# Substitutions in a minibinder against Peroxin-7

Target, Peroxin-7 from Pancrustacea: MDLVSFPLNDCHGYSVKFSPFIERRIACVASQNYGLSGSGFLFVLDLSPTNHLTLAVQSQWTDGLFDLAFAEDHPDIILTASGDGGIQLWDLKTPEVPKLVWKEHSREVCCLDWNQTRQQQLVLSSSWDRSIKLWDPKGTKSICTFLGHSDLVYNVTWSPHLPNCFASVSGDHTLCIWNSTKPGQPVVKLTAHATEVLACDWSKYDRNVIATGGVDGRIRAWDLRNTTAPCFELIGHEYAVKRLRFSPHQAHLLASCSYDMTTRVWDTRRLQPEVFAHHREFVYGLDFSCLSPDKVADCSWDRTVSIYTPPSVLNTE

Starting binder: MKEVPMSRYLPYFGSPESLKKTFYSFDTVEEFEEYLKSIGVDKIDPELFEYLLELFKLFLEKRRRRR

Co-folded model of the target and the binder:
Amino acid sequence: MDLVSFPLNDCHGYSVKFSPFIERRIACVASQNYGLSGSGFLFVLDLSPTNHLTLAVQSQWTDGLFDLAFAEDHPDIILTASGDGGIQLWDLKTPEVPKLVWKEHSREVCCLDWNQTRQQQLVLSSSWDRSIKLWDPKGTKSICTFLGHSDLVYNVTWSPHLPNCFASVSGDHTLCIWNSTKPGQPVVKLTAHATEVLACDWSKYDRNVIATGGVDGRIRAWDLRNTTAPCFELIGHEYAVKRLRFSPHQAHLLASCSYDMTTRVWDTRRLQPEVFAHHREFVYGLDFSCLSPDKVADCSWDRTVSIYTPPSVLNTE
Amino acid sequence: MKEVPMSRYLPYFGSPESLKKTFYSFDTVEEFEEYLKSIGVDKIDPELFEYLLELFKLFLEKRRRRR
Repeated sequence: MDLVSFPLNDCHGYSVKFSPFIERRIACVASQNYGLSGSGFLFVLDLSPTNHLTLAVQSQWTDGLFDLAFAEDHPDIILTASGDGGIQLWDLKTPEVPKLVWKEHSREVCCLDWNQTRQQQLVLSSSWDRSIKLWDPKGTKSICTFLGHSDLVYNVTWSPHLPNCFASVSGDHTLCIWNSTKPGQPVVKLTAHATEVLACDWSKYDRNVIATGGVDGRIRAWDLRNTTAPCFELIGHEYAVKRLRFSPHQAHLLASCSYDMTTRVWDTRRLQPEVFAHHREFVYGLDFSCLSPDKVADCSWDRTVSIYTPPSVLNTE
Repeated sequence: MKEVPMSRYLPYFGSPESLKKTFYSFDTVEEFEEYLKSIGVDKIDPELFEYLLELFKLFLEKRRRRR
């Protein structure tokens, strides 16, 4: 295993993403004091040809940072989500201060997703204020707000297949599916877990499939054509599932990270995981690279971010 | 600073999300201290007790500045 790690100084890792433009680039947000007080930091790191992570850019915000999203239309633009209810837009060429700050959420912003469709560049945010907001990155105000969850909205994600369609999950135990052009009620609302639901992600290969991960340590896959029961479950995490990512390269691979201090790469055909236990605290961030099909990144409250090649991503059978 | 690993929080709060929800439910350090004592943190894990009080004080100050 070719594990490469980078220390996040004294900060706890919250989210990590690969650049959609620069093959060997990742960004990670990390926060002091478990995000309860102090500052947040954006680390932009490049994986060198000699397999070392080097710091390309670092930015600081005066509150914790909990998620990030690369722009899908510009290689030097990153959004960050902060504990003060803000969303910062950073230009990596001038990283000392953000170019723009959106401040409409009344509590922590915990998830961001930048739409990957070619129609419009739109951004979703979800918050501890129980709301979801839709943004135009060239605007200064949200386009609209989606209300319907009765507890904190931990994750929000655009469908990679269906236009104007996104999913959200919440402490109210539900998965919701929304039409972004109709901010009223969700199109679908289902109880996904008996516990809070922290994570969701859409299949990159089946437009009807979405997975959820809960505090119960369960991962459930849902076929939106028949939601009476999950179409499969992945069982093995000993504590909450914090992030999920379907592979963009192989239809049968799903990665998860957990408060059990592991990252897992599952073969969904065999319901079996490859387990990675290189972290010493909760694993909070996880991503597959779209540009490097052999790379996975994760980050943890053990103050590290890592990039590696799981053996299972090399098995293309 | 005497940081305590998050795994020591689990018996009392179950998750980081629950811990932060608990922080939001109190307006004063005295209320939070009484709560921690009521669930026995001060006697069972005094190091965690002191650390949580310190974090809560900083959380309250951060919350005031956000207003």

All structures and changes in binding were predicted by computation, not measured at the bench.

## P16V + K62H

With P16V + K62H, predicted engagement was weaker than for the starting design, which remained the reference. In helix 2, V16 lay against target Y259, F282 and W301, as proline had. In helix 4, H62 exchanged lysine's hydrogen bond to the target's T62 backbone for one to D63, while binder K20 lost its salt bridge to target E108. Neither substitution could be blamed individually.

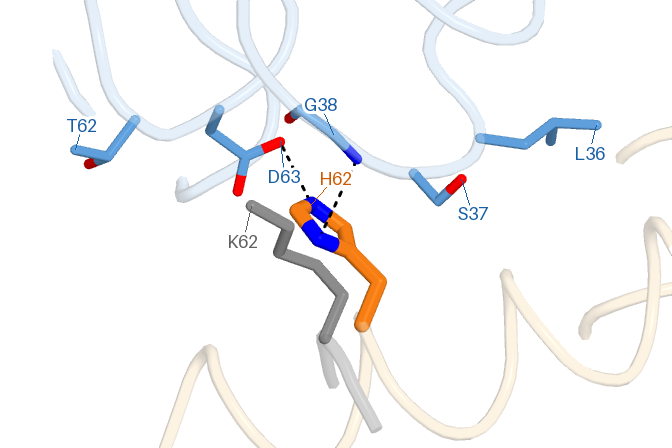
K62H beside target L36, S37, G38, T62 and D63, with the old side chain gray, the new one orange and target residues blue. In every panel, a dashed line is a polar contact in that particular model; a bond that most other predictions lack is treated as absent in the text.

## R67Q

Incorporating R67Q was expected to leave affinity about the same, and it was not kept. Neither side chain at the binder's C-terminus held a lasting contact with the target, so the charge probably mattered little.

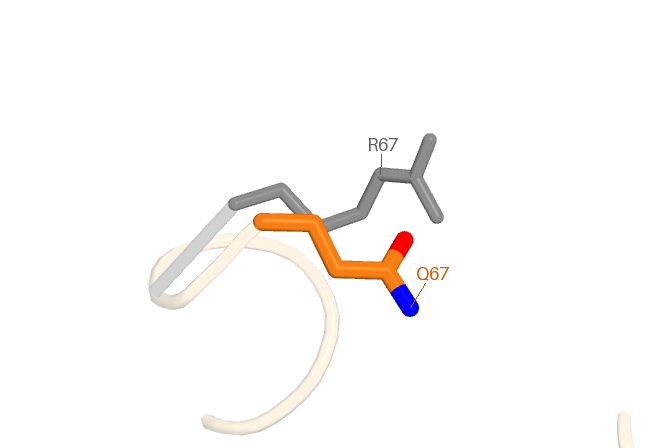
R67Q, with no target residue near enough to show.

## V4W + S15W

For V4W + S15W, modelled binding deteriorated sharply, and the pair was dropped. Both positions lay in loops. W4 retained the backbone hydrogen bond to target Y34. Whereas serine had grazed target Y259, W15 pressed against V215, Y239, A240 and Y259. Its bulk may have strained the fit, although W4 could also have been responsible.

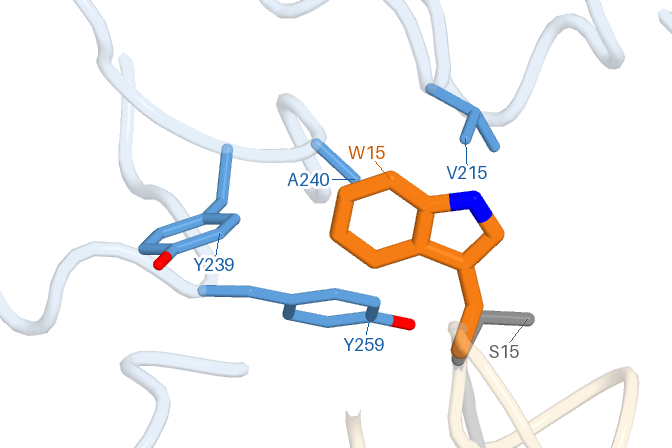
S15W with target V215, Y239, A240 and Y259.

## Y51L + L58S

The model estimated that Y51L + L58S hardly changed binding, so the reference stood. In helix 4, L51 gave up tyrosine's packing against target Y34, and position 58 still only brushed target S37. Binder E3 also lost contact with target H12 and Y34, suggesting that these interactions were dispensable.

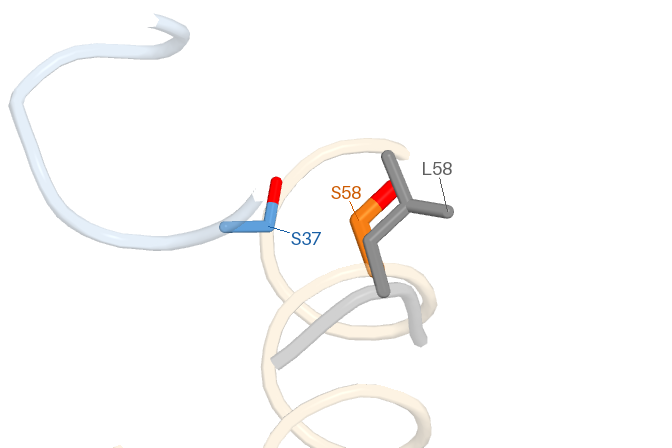
L58S beside target S37.

## E17K + L55K

E17K + L55K rendered the binder far less potent in the prediction and was rejected. In helix 2, E17 had formed a salt bridge with target K242 and a hydrogen bond with Y259, while L55 in helix 4 had merely skimmed target N33 and L36. The variant could not be placed reliably, so its contacts were unknown. Repulsion between K17 and target K242 was a plausible cause, but was not isolated.

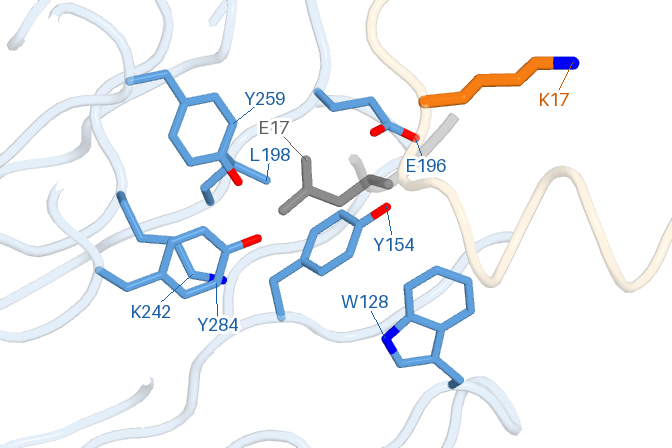
E17K overlaid on the reference pose, among target Y154, E196, L198, K242 and Y259.

## F23W

When the binder took on F23W, its predicted engagement was essentially preserved. Either ring at this helix 2 position rested on target L36, and the larger one apparently offered no net advantage. Phenylalanine stayed.

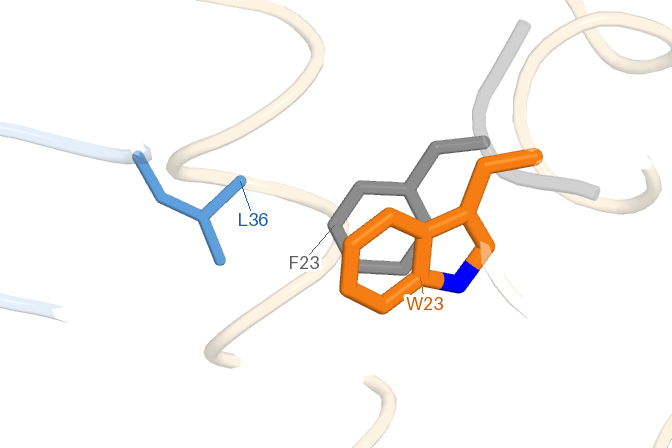
F23W beside target L36.

## S15T + K21R

Incorporating S15T + K21R was predicted to boost affinity, and this variant became the reference. Loop residue T15, a methyl group larger than serine, packed against target V215 and Y239. In helix 2, R21 kept lysine's salt bridges to target D151 and E196 and its packing against W128 and L152, while adding a hydrogen bond to Y154. Arginine's broad guanidinium group can serve several partners at once, but either substitution could have supplied the gain.

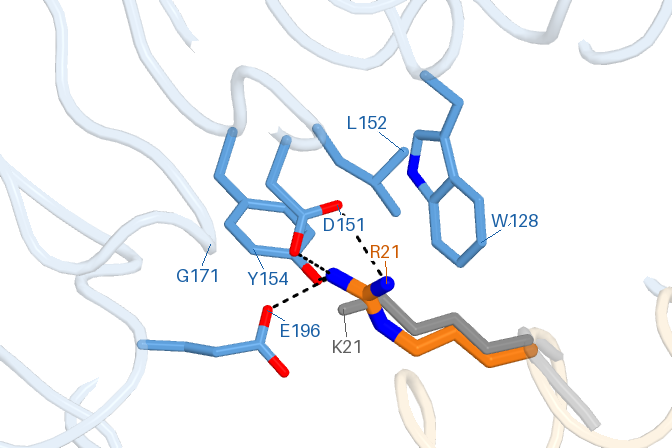
K21R among target W128, D151, L152, Y154 and E196.

## P5I + K20Q

With P5I + K20Q, computed binding fell below the new reference, and neither substitution was retained. Loop position 5 remained at the fringe of the interface. In helix 2, K20 had lain against target L36, E108 and W128 and paired its charge with E108, whereas neutral Q20 kept only W128. That loss seemed the likelier cause.

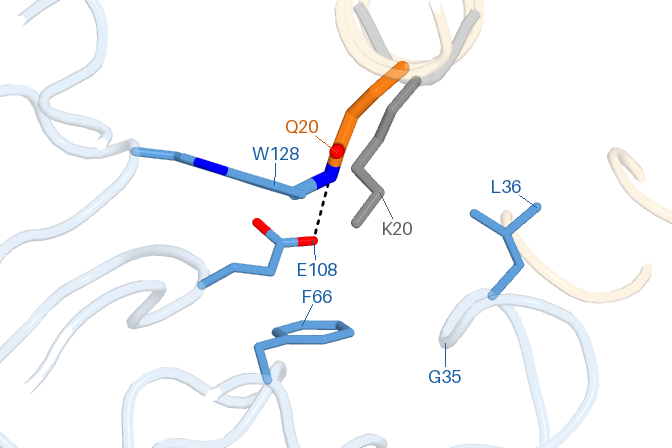
K20Q near target L36, E108 and W128.

## K20I + F59I

The model estimated that K20I + F59I greatly diminished binding, so the reference was unchanged. Like glutamine, I20 touched only target W128 and could form no salt bridge. In helix 4, I59 still met target L36. Binder R21 and Y24 also lost their packing against target W128, a wider disturbance that might explain the larger penalty.

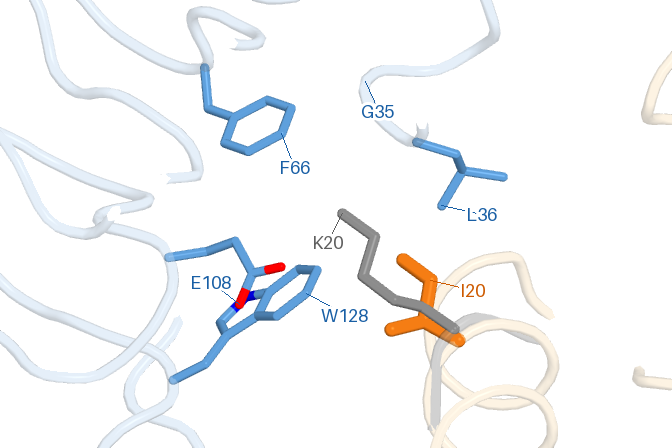
K20I near target L36, E108 and W128.

## M6I + L10I

M6I + L10I left the binder about equally potent in the prediction and was not adopted. In helix 1, I6 retained packing against target Y34 and W301 but lost F282, while I10 retained F282 but lost Y239. This aromatic patch appeared to tolerate different hydrophobic shapes.

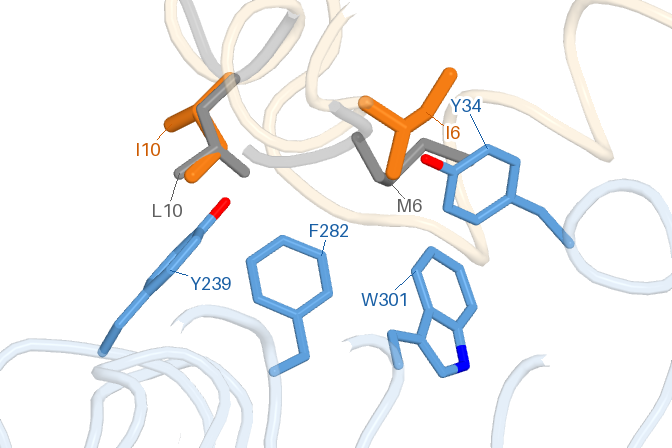
M6I + L10I with target Y34, Y239, F282 and W301.

## D27N

With D27N, engagement was expected to stay much the same, and the reference stood. This loop position had no persistent target contact, whether charged or neutral.

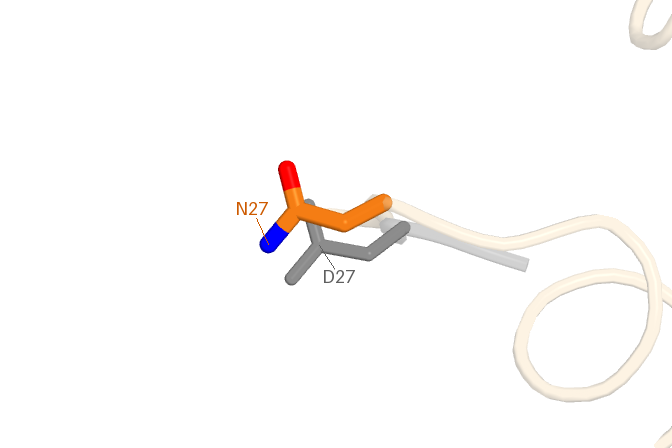
D27N, with no target residue within drawing range.

## R21K + Y24D

Incorporating R21K + Y24D in helix 2 reduced predicted affinity, and the pair was discarded. K21 kept both salt bridges but lost target Y154 and W128. Y24 had packed against target R107 and W128, whereas D24 formed a salt bridge with R107 but brought negative charge close to E108. Repulsion and lost aromatic packing may have outweighed the new bridge, although the return to lysine could also have contributed.

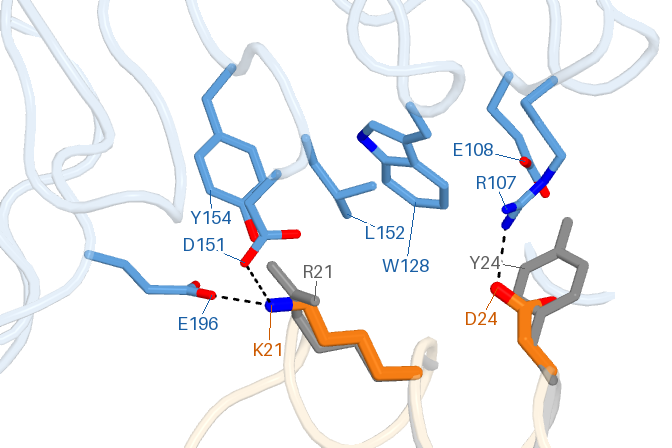
R21K + Y24D among target R107, E108, W128, D151, Y154 and E196.

## Y51F

For Y51F, modelled binding held roughly steady, and tyrosine was retained. F51 settled against target Y34, which Y51 only grazed in this reference. Together with the earlier leucine variant, this suggested a permissive position.

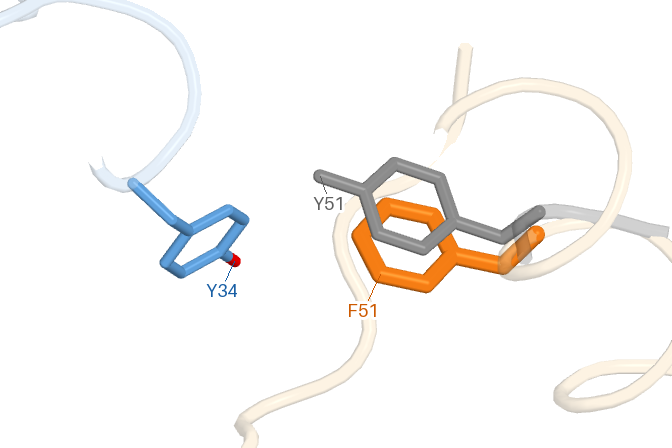
Y51F beside target Y34.

## Y9M

The model estimated that Y9M boosted binding, making this variant the reference. In helix 1, tyrosine had scarcely reached target Y34, whereas methionine packed against F282, a contact that binder M6 relinquished. Binder S7 gained a backbone hydrogen bond to target E281, and binder Y24 gained packing and a hydrogen bond with target E108. The flexible, nonpolar side chain may have let the helix seat better.

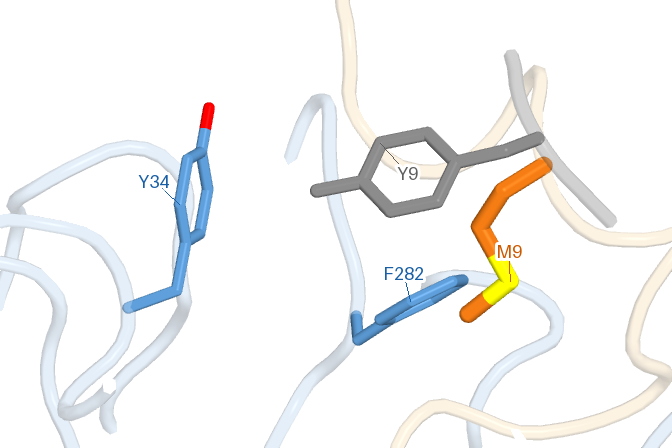
Y9M with target Y34 and F282.

## P16K

P16K rendered the binder much less potent in the prediction and was rejected. Proline had nestled among target Y259, F282, Y284 and W301. Lysine kept only W301 of these, reaching instead to target L36 and hydrogen bonding to target Y14. Binder E17 and Y24 also lost packing. The aromatic pocket seemed to prefer proline's compact ring, consistent with the earlier valine variant.

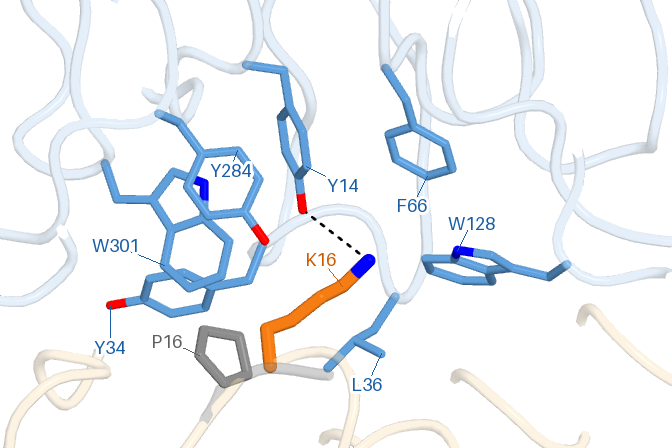
P16K among target Y14, L36, Y284 and W301.

## M6R + T15F

When the binder took on M6R + T15F, predicted engagement was severely impaired, and the reference stood. R6 formed a salt bridge with target E281 but abandoned methionine's packing against Y34 and W301, and binder S7 lost its hydrogen bonds to E281. F15 touched target V215 and Y259, as threonine had. Lost hydrophobic packing at position 6, excess bulk at position 15, or both could have been responsible.

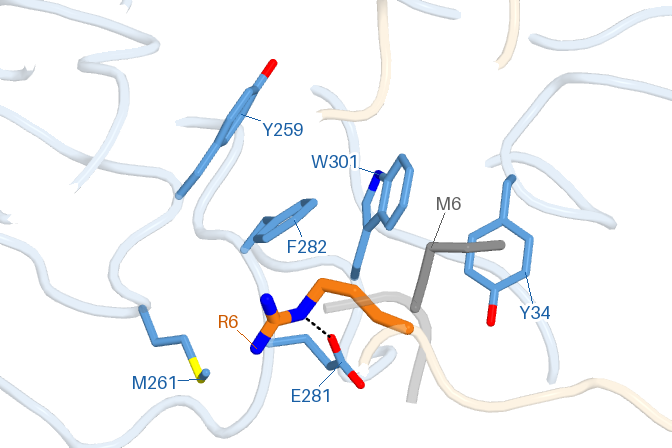
M6R among target Y34, M261, E281, F282 and W301.

## The final design

The best design carried Y9M + S15T + K21R and was predicted to bind far better than the starting binder.

Final sequence: MKEVPMSRMLPYFGTPESLKRTFYSFDTVEEFEEYLKSIGVDKIDPELFEYLLELFKLFLEKRRRRR

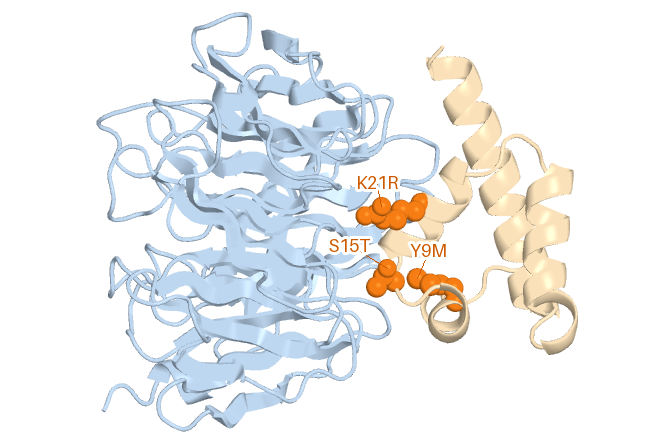
The final complex, with the target pale blue, the binder pale orange and the side chains of Y9M + S15T + K21R as orange spheres.

## What the predictions favored

The predictions favored a helix 2 that matched the target's charges: E17 opposite target K242, K20 opposite E108, and R21 opposite D151 and E196. They also favored proline at binder position 16 in the aromatic pocket, and tyrosine at 24 against target R107 and W128.

In helix 1, the preference was for nonpolar side chains at 6, 9 and 10, particularly methionine at 9 against target F282, followed by a small residue such as threonine at loop position 15. In helix 4, F59 covered target L36, while K62 and R66 paired with target D63. Binder positions 23, 27, 51, 58 and 67 tolerated the substitutions tried.

The predictions argued most directly against lysine at binder position 16. On the less certain evidence of paired substitutions, they also disfavored reversing the charge at 17, removing it at 20, introducing charge at 6 or 24, and placing a bulky aromatic at 15.